# Mutating an antibody Fv against a TLDc domain protein

The target, a TLDc domain-containing protein from Enterobacterales (possibly one domain of it): MQLLSLRTIDGDTLYLKFRNVITEAFLDTPTKSYDFFGDVVLSQCINGSLIFALEYGSPYIKGCLVTGWENGFKGKNSPEGFCFAERNIPEAVWFGKNNILIIIRNQMDVGTWKGKYIIYDNAKKSGERAYSSDNLPSKDGYMIFALNK

The starting antibody Fv: VH: DVQLQESGPSLVKPSQTLSLTCSVTGDSIILSVWSWIRKFPGNRLEYMGYVLQKENIYYNPSLKSRISITRDTSKNQYYLDLNSVTTEDTATYYCANLHKGYWGQGTLVTVSA VL: DIVLTQSPATLSVTPGNSVSLSCRASQSVRNFLHWYQQKSHESPRLLIKYANTRDSGIPSRFRGRGRGTRFRLSINSVETEDFGMYFCQQLRQDPLTFGGGTKLEIK

Predicted structure:
């Protein structure tokens, strides 16, 4: 699975490529590629998944963890995963039996987040995908992958 | 197409709270930055703040003690509360996604006794 | 705060002529700068995003250039519908800020 950046006269966009199939990279928005401008600041394969992030303008880092690929075709590919949007690049991903956590260190700045960590949990209902905490969760039952910058 | 629509009162008395709603259609408000901006009678634009998540909110320091921005993802709406208004808060208020360049049509709010 | 200074404040032009509008940032905003058009009683209309990319549906006579602290919006062969206010907006640093605008008016 590969992350592709395509530059067009109307803007830059991100795509996912898997076995000659290409689809939009962001899992959580309607489809226009030129809605997603910026620099790729994270692109890494971990545990059979792809995590990527785009710097979209300060203070905004937007990205997704792509955990699977449904081969549904009719002009659509169905990559699976979940997305995040924060001030910092994630530092780790924790793969558990029932959930996946994306760990982001809170940066002391003008935002209102409290706590040392911002934790995205794919088991949470849409809308409130993250919480803050001073402590990481228990490591029990997780396979933990640290991310490069 | 993405559309943003402001709603709320057009007249507010001094010392009251100004409350506005932005309704978003054609895009989800989840994981995007949604802002409030106001334009004063002299055409000066002021960035008031944004909401990204329930706890990832920014307020312009000039308004910090008076402003509250919240959202309701089930209604795909976000909100502005500005407390203790004065006549200096008279302005046209816009909701917007400034990264994508989406703006509502604007609503004039007059603060008058 | 990043201050955006636009010049000139007013630009009078005969339709068919070309113009260039300036936006200067007090510190680098890289390419995180948008250009808007706003006509009387209308919402701002995004013209150029990220310094040099036209938004969908924007005519090719509009062109953005620049990076860092100095940016220009060019309008080749101004048409009558182009008259109005033009302003820049940076999205590099909170608080996001706007330029004071340039009024483009018929000569």

The site combined strands and loops. In the starting model, the heavy chain met target Y60, K62, C83 to R87 and the T112–W113 loop, while the light chain covered target F37 and E55 to P59. Residues are numbered sequentially along each chain, and those without a heavy or light label are the target's. All structures and binding outcomes here were computed, not measured.

## Round 1: light D94→M

Light D94, in CDR-L3, lay against P59 and formed a salt bridge with R87. All told, the D94→M variant was predicted to bind more strongly, and it became the best design so far.

Methionine gave up the salt bridge and rested on S58 and P59. Nonpolar contact with this loop was probably worth more than the charge pair.

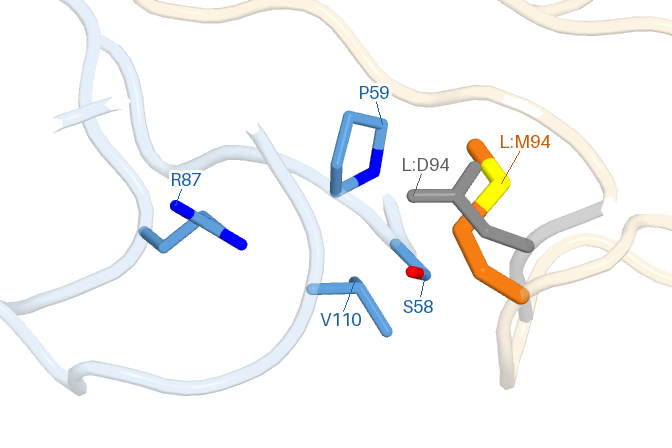
Light D94→M near S58, P59, R87 and V110, with the old side chain gray, the new one orange and target residues blue. The close-ups each come from a single predicted structure, whose polar contacts are dashed; some don't hold up in repeat predictions, and the text doesn't count them.

## Round 2: light Y50→T and light L91→D

Light Y50 (CDR-L2) hydrogen-bonded to the Y56 backbone, and light L91 (CDR-L3) bonded backbone to backbone with S58. As a result of these mutations, predicted affinity fell sharply, and both were dropped.

Threonine lost the Y56 bond and touched F37, while aspartate kept the S58 bond and met G57. Burying a charge there may have been costly, though neither mutation was tested alone.

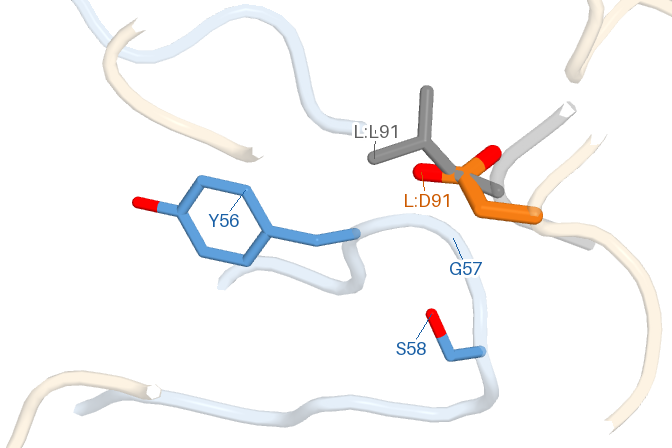
Light L91→D beside Y56, G57 and S58.

## Round 3: heavy S32→E and heavy Q53→H

Heavy S32 (CDR-H1) only grazed K62, and heavy Q53 (CDR-H2) hydrogen-bonded to Y120. By the model's reckoning, the variant was a stronger binder than the best design so far, and both mutations were kept.

The longer, acidic glutamate reached Y60 with a hydrogen bond and K62 with a salt bridge. Histidine lay against W113 and bonded to the A130 backbone. Either could explain the gain.

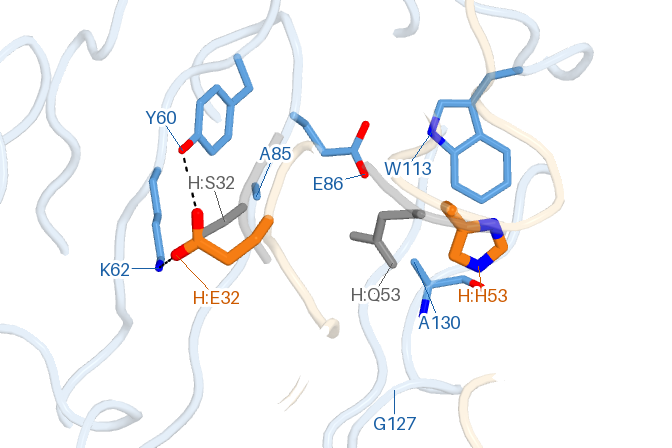
Heavy S32→E and Q53→H among Y60, K62, W113 and A130.

## Round 4: heavy N56→Q and light R30→K

Heavy N56 (CDR-H2) hydrogen-bonded to T112 and leaned on W113, while light R30 (CDR-L1) formed salt bridges with D39 and E55. The variant probably bound less strongly, according to the prediction, and was set aside.

Lysine preserved both bridges, but glutamine traded the loop contacts for bonds to E86 and R87. Its extra length may have fitted the loop poorly.

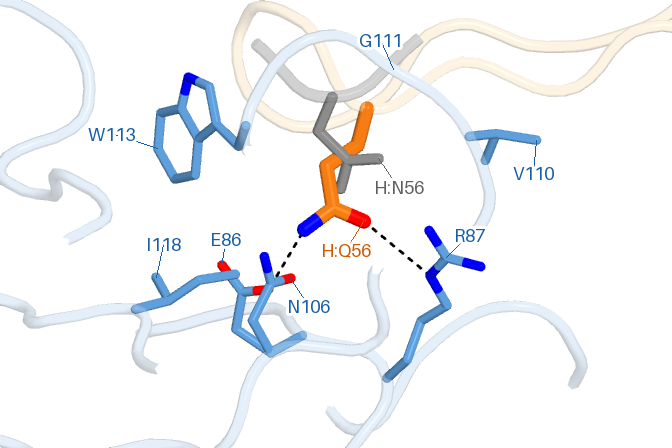
Heavy N56→Q near E86, R87 and W113.

## Round 5: light T53→I and light L96→F

Light T53 (CDR-L2) rested on D10, and light L96 (CDR-L3) brushed S58. These mutations yielded a looser binder in the model, so neither stayed.

Isoleucine contacted F37 in place of D10, and phenylalanine still hardly reached S58. The contacts offered no clear explanation.

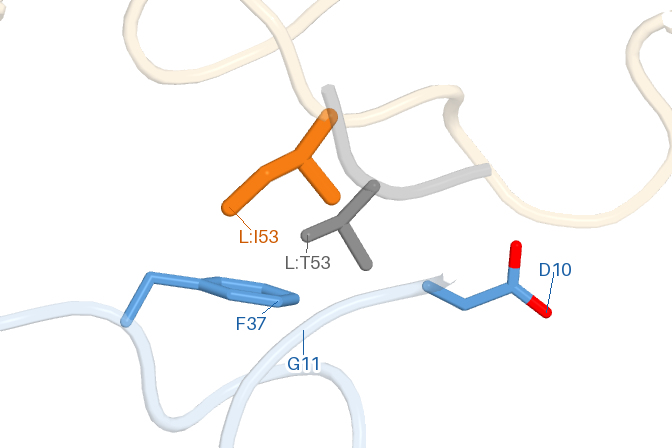
Light T53→I near D10, G11 and F37.

## Round 6: heavy L31→M and light Y50→M

Heavy L31 (CDR-H1) sat against the strand residues C83, F84 and A85, and light Y50 bonded to the Y56 backbone. Once both were mutated, the binder was expected to grip more loosely than the best design so far, which remained in place.

Heavy M31 kept the strand contacts and added Y120, while light M50 exchanged the hydrogen bond for contact with F37. Methionine's flexibility may have carried a cost at either position.

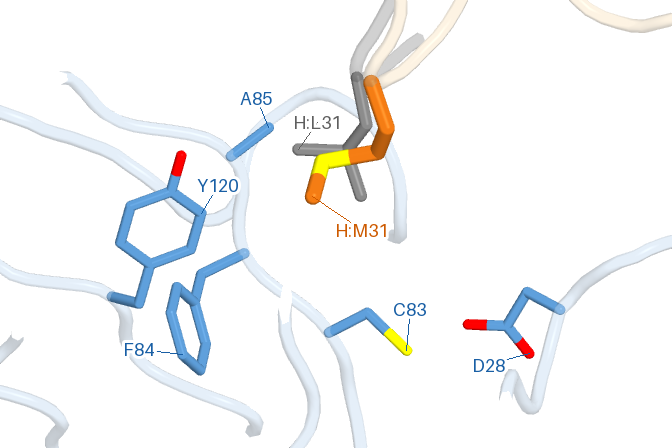
Heavy L31→M against C83, F84, A85 and Y120.

## Round 7: heavy L52→D

Heavy L52 (CDR-H2) made only faint contact with Y60 and A85. All told, the L52→D variant was predicted to bind far more weakly and was discarded.

Aspartate pressed against Y60, heavy E32 lost its bond to that residue, and heavy N56 left W113. A charge probably suited this largely nonpolar spot badly and unsettled its neighbors.

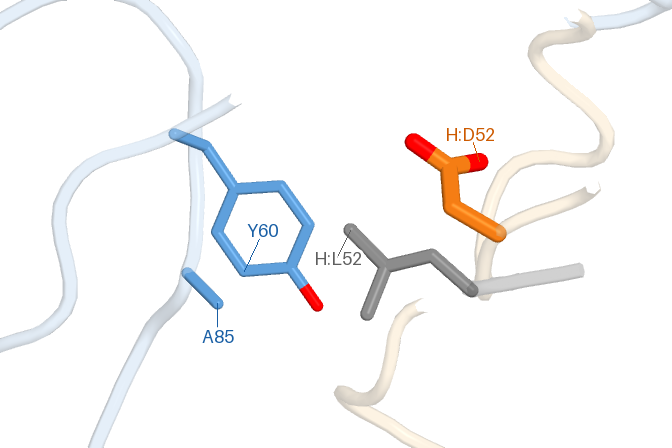
Heavy L52→D beside Y60 and A85.

## Round 8: heavy Y58→V and light R92→D

Heavy Y58 (CDR-H2) lay on V110, and light R92 (CDR-L3) skimmed S58. As a result of the pair, computed affinity decreased, and neither was retained.

Valine touched V110 and G111, while aspartate stayed at the fringe of S58. Losing the broad aromatic ring may have mattered, but the contacts did not settle this.

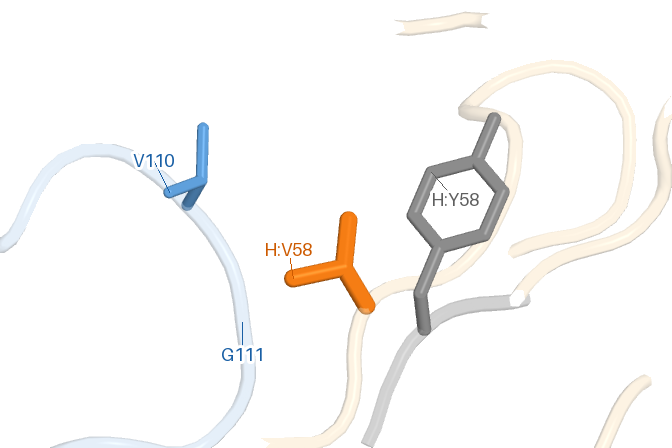
Heavy Y58→V beside V110 and G111.

## Round 9: heavy Y50→A and light L91→G

Heavy Y50 (CDR-H2) rested on P59, and light L91 held its backbone bond to S58. By the model's reckoning, the variant was a much weaker binder than the best design so far, and it went no further.

Alanine made no stable contact, and glycine lost the S58 bond. Heavy V33 and H99 also lost contacts with P59 and S58, respectively. Removing two large side chains likely left this target loop unsupported.

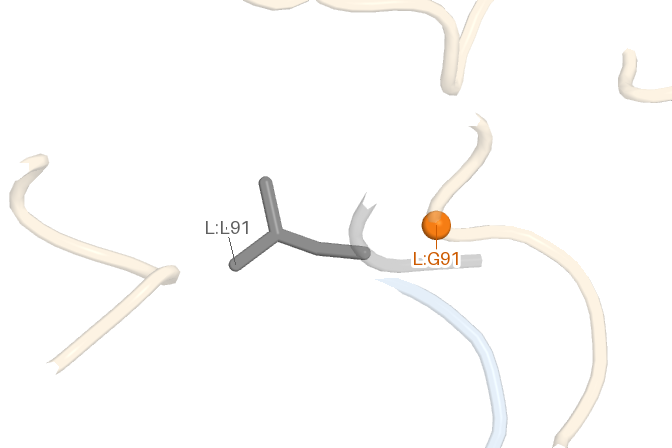
Light L91→G, with no target residue close enough to be drawn.

## Round 10: light Y50→S and light R92→D

Light Y50 still bonded to the Y56 backbone, and light R92 scarcely met S58. This variant probably bound more strongly, as modelled, and became the best design so far.

Serine lost the bond but touched F37, as did light H34, and heavy Y50 gained contact with V110. Aspartate remained peripheral. A small side chain may have let F37 settle closer, but losing light Y50 and adding light D92 had each featured in predicted losses, so neither could be credited alone.

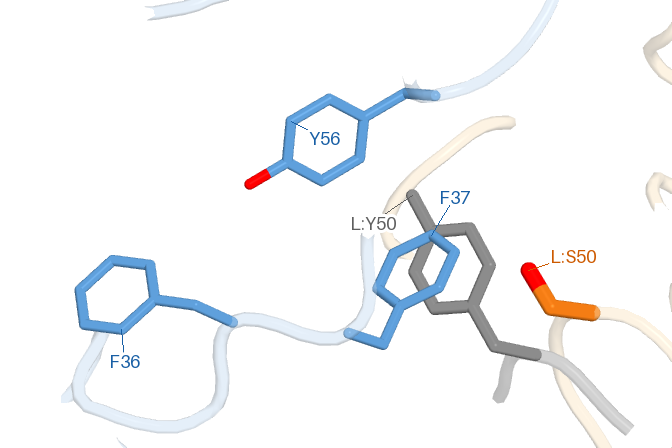
Light Y50→S near F36, F37 and Y56.

## Round 11: light F32→Y and light D92→G

Light F32 (CDR-L1) covered E55, Y56 and G57, while light D92 brushed S58. Applied to this binder, the mutations yielded looser predicted binding and were dropped.

Tyrosine kept those contacts and added a hydrogen bond to D39, while glycine stayed marginal. The new bond may not have repaid the cost of shielding a hydroxyl from water, or glycine may have loosened CDR-L3.

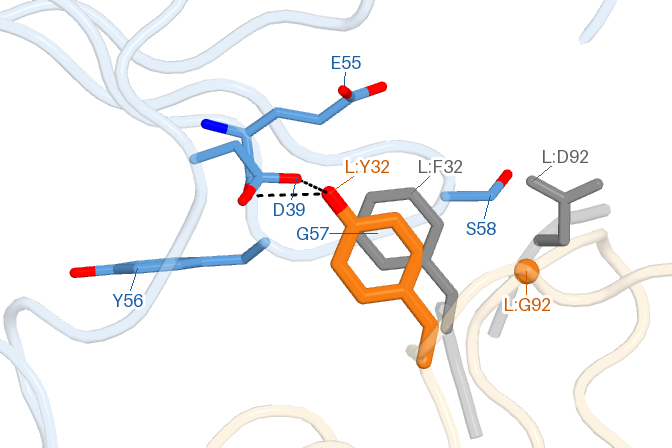
Light F32→Y and D92→G near D39 and E55 to S58.

## Round 12: heavy V33→I and light T53→H

Heavy V33 (CDR-H1) lay against P59 and Y60, and light T53 grazed G11. Once these mutations were made, the binder was expected to grip about as tightly as the best design so far, which was retained.

Isoleucine kept valine's partners, and histidine only skimmed R7 and D12. A similar side chain and a change at the rim plausibly made little difference.

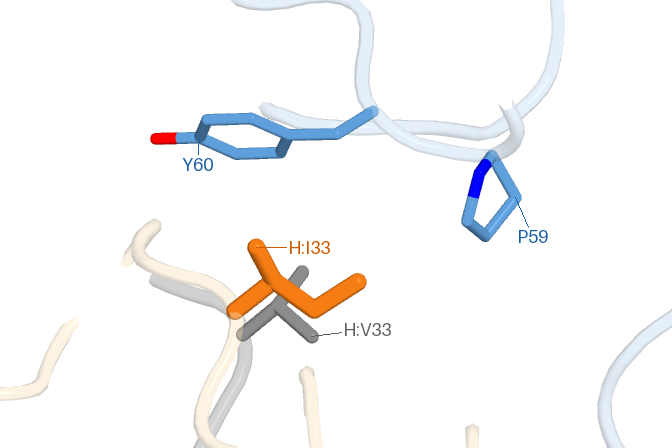
Heavy V33→I against P59 and Y60.

## Round 13: heavy L31→Y

Heavy L31 nestled against C83, F84 and A85. All told, the L31→Y variant was predicted to bind far more weakly and was not kept.

Tyrosine reached Y120 and gained a backbone bond to Y60, but left A85. Heavy H53 lost both W113 and A130, suggesting that the bulky ring displaced the neighboring CDR-H2.

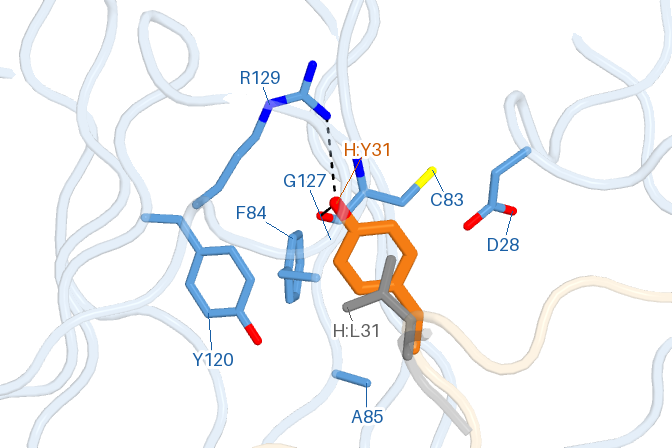
Heavy L31→Y near C83, F84, A85 and Y120.

## Round 14: heavy L52→V and light R54→P

Heavy L52 now rested on A85, and light R54 (CDR-L2) on I9. As a result of these mutations, modelled affinity dropped steeply, and both were abandoned.

Valine touched Y60 instead of A85, proline made no lasting contact, and heavy E55 lost its backbone bonds to T112 and W113. The shorter valine may have shifted CDR-H2, though proline could also have distorted CDR-L2.

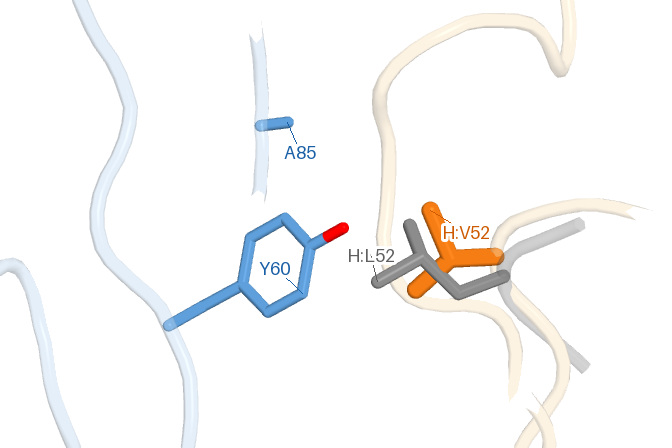
Heavy L52→V beside Y60 and A85.

## Round 15: heavy L52→I

The mutation replaced heavy L52, which contacted A85, with its isomer. By the model's reckoning, the variant was a weaker binder than the best design so far and was set aside.

Isoleucine only grazed P59 and A85, and heavy Y50 lost V110. Since it matches leucine in size and hydrophobicity, the position of its branch was the likely problem.

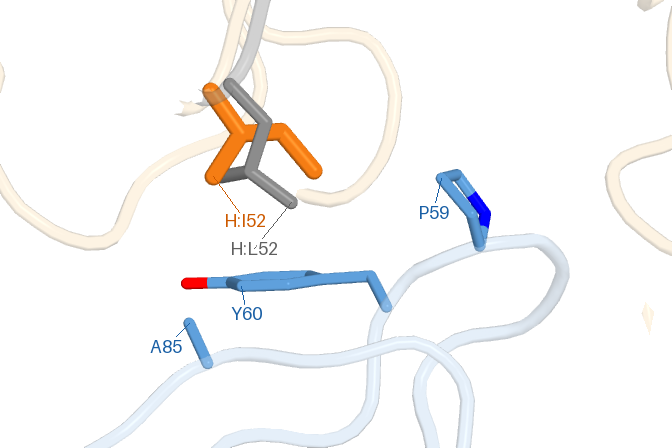
Heavy L52→I near P59, Y60 and A85.

## The final design

The best design came from round 10 and carried heavy S32→E and Q53→H with light Y50→S, R92→D and D94→M. It was predicted to bind far better than the start, with a confidently modelled interface.

Its sequence: VH: DVQLQESGPSLVKPSQTLSLTCSVTGDSIILEVWSWIRKFPGNRLEYMGYVLHKENIYYNPSLKSRISITRDTSKNQYYLDLNSVTTEDTATYYCANLHKGYWGQGTLVTVSA VL: DIVLTQSPATLSVTPGNSVSLSCRASQSVRNFLHWYQQKSHESPRLLIKSANTRDSGIPSRFRGRGRGTRFRLSINSVETEDFGMYFCQQLDQMPLTFGGGTKLEIK

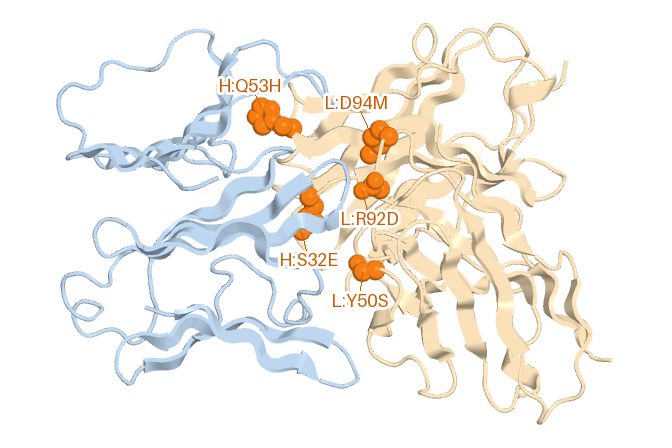
The final complex, with the target pale blue, the binder pale orange and side chains that differ from the start as orange spheres.

## What this target wants

The predictions favored leucine at heavy 31 and 52, facing the C83–A85 strand, and nonpolar cover for P59 from heavy V33, heavy Y50 and light M94. They favored designs that preserved the backbone bonds of light L91 to S58 and of heavy E55 to I57 with the T112–W113 loop.

An acid at heavy 32 facing K62, histidine at heavy 53 against W113 and serine at light 50 beside F37 all appeared in predicted gains, though only in paired mutations. The best design also kept light F32 over E55 to G57, with light R30 balancing the charge of E55.

The clearest things to avoid, by these predictions, were tyrosine at heavy 31 and a charged or β-branched residue at heavy 52. Both paired rounds that replaced light L91 also fared very poorly. Added hydrogen bonds did not ensure a predicted gain, and side-chain shape seemed to matter as much as chemistry.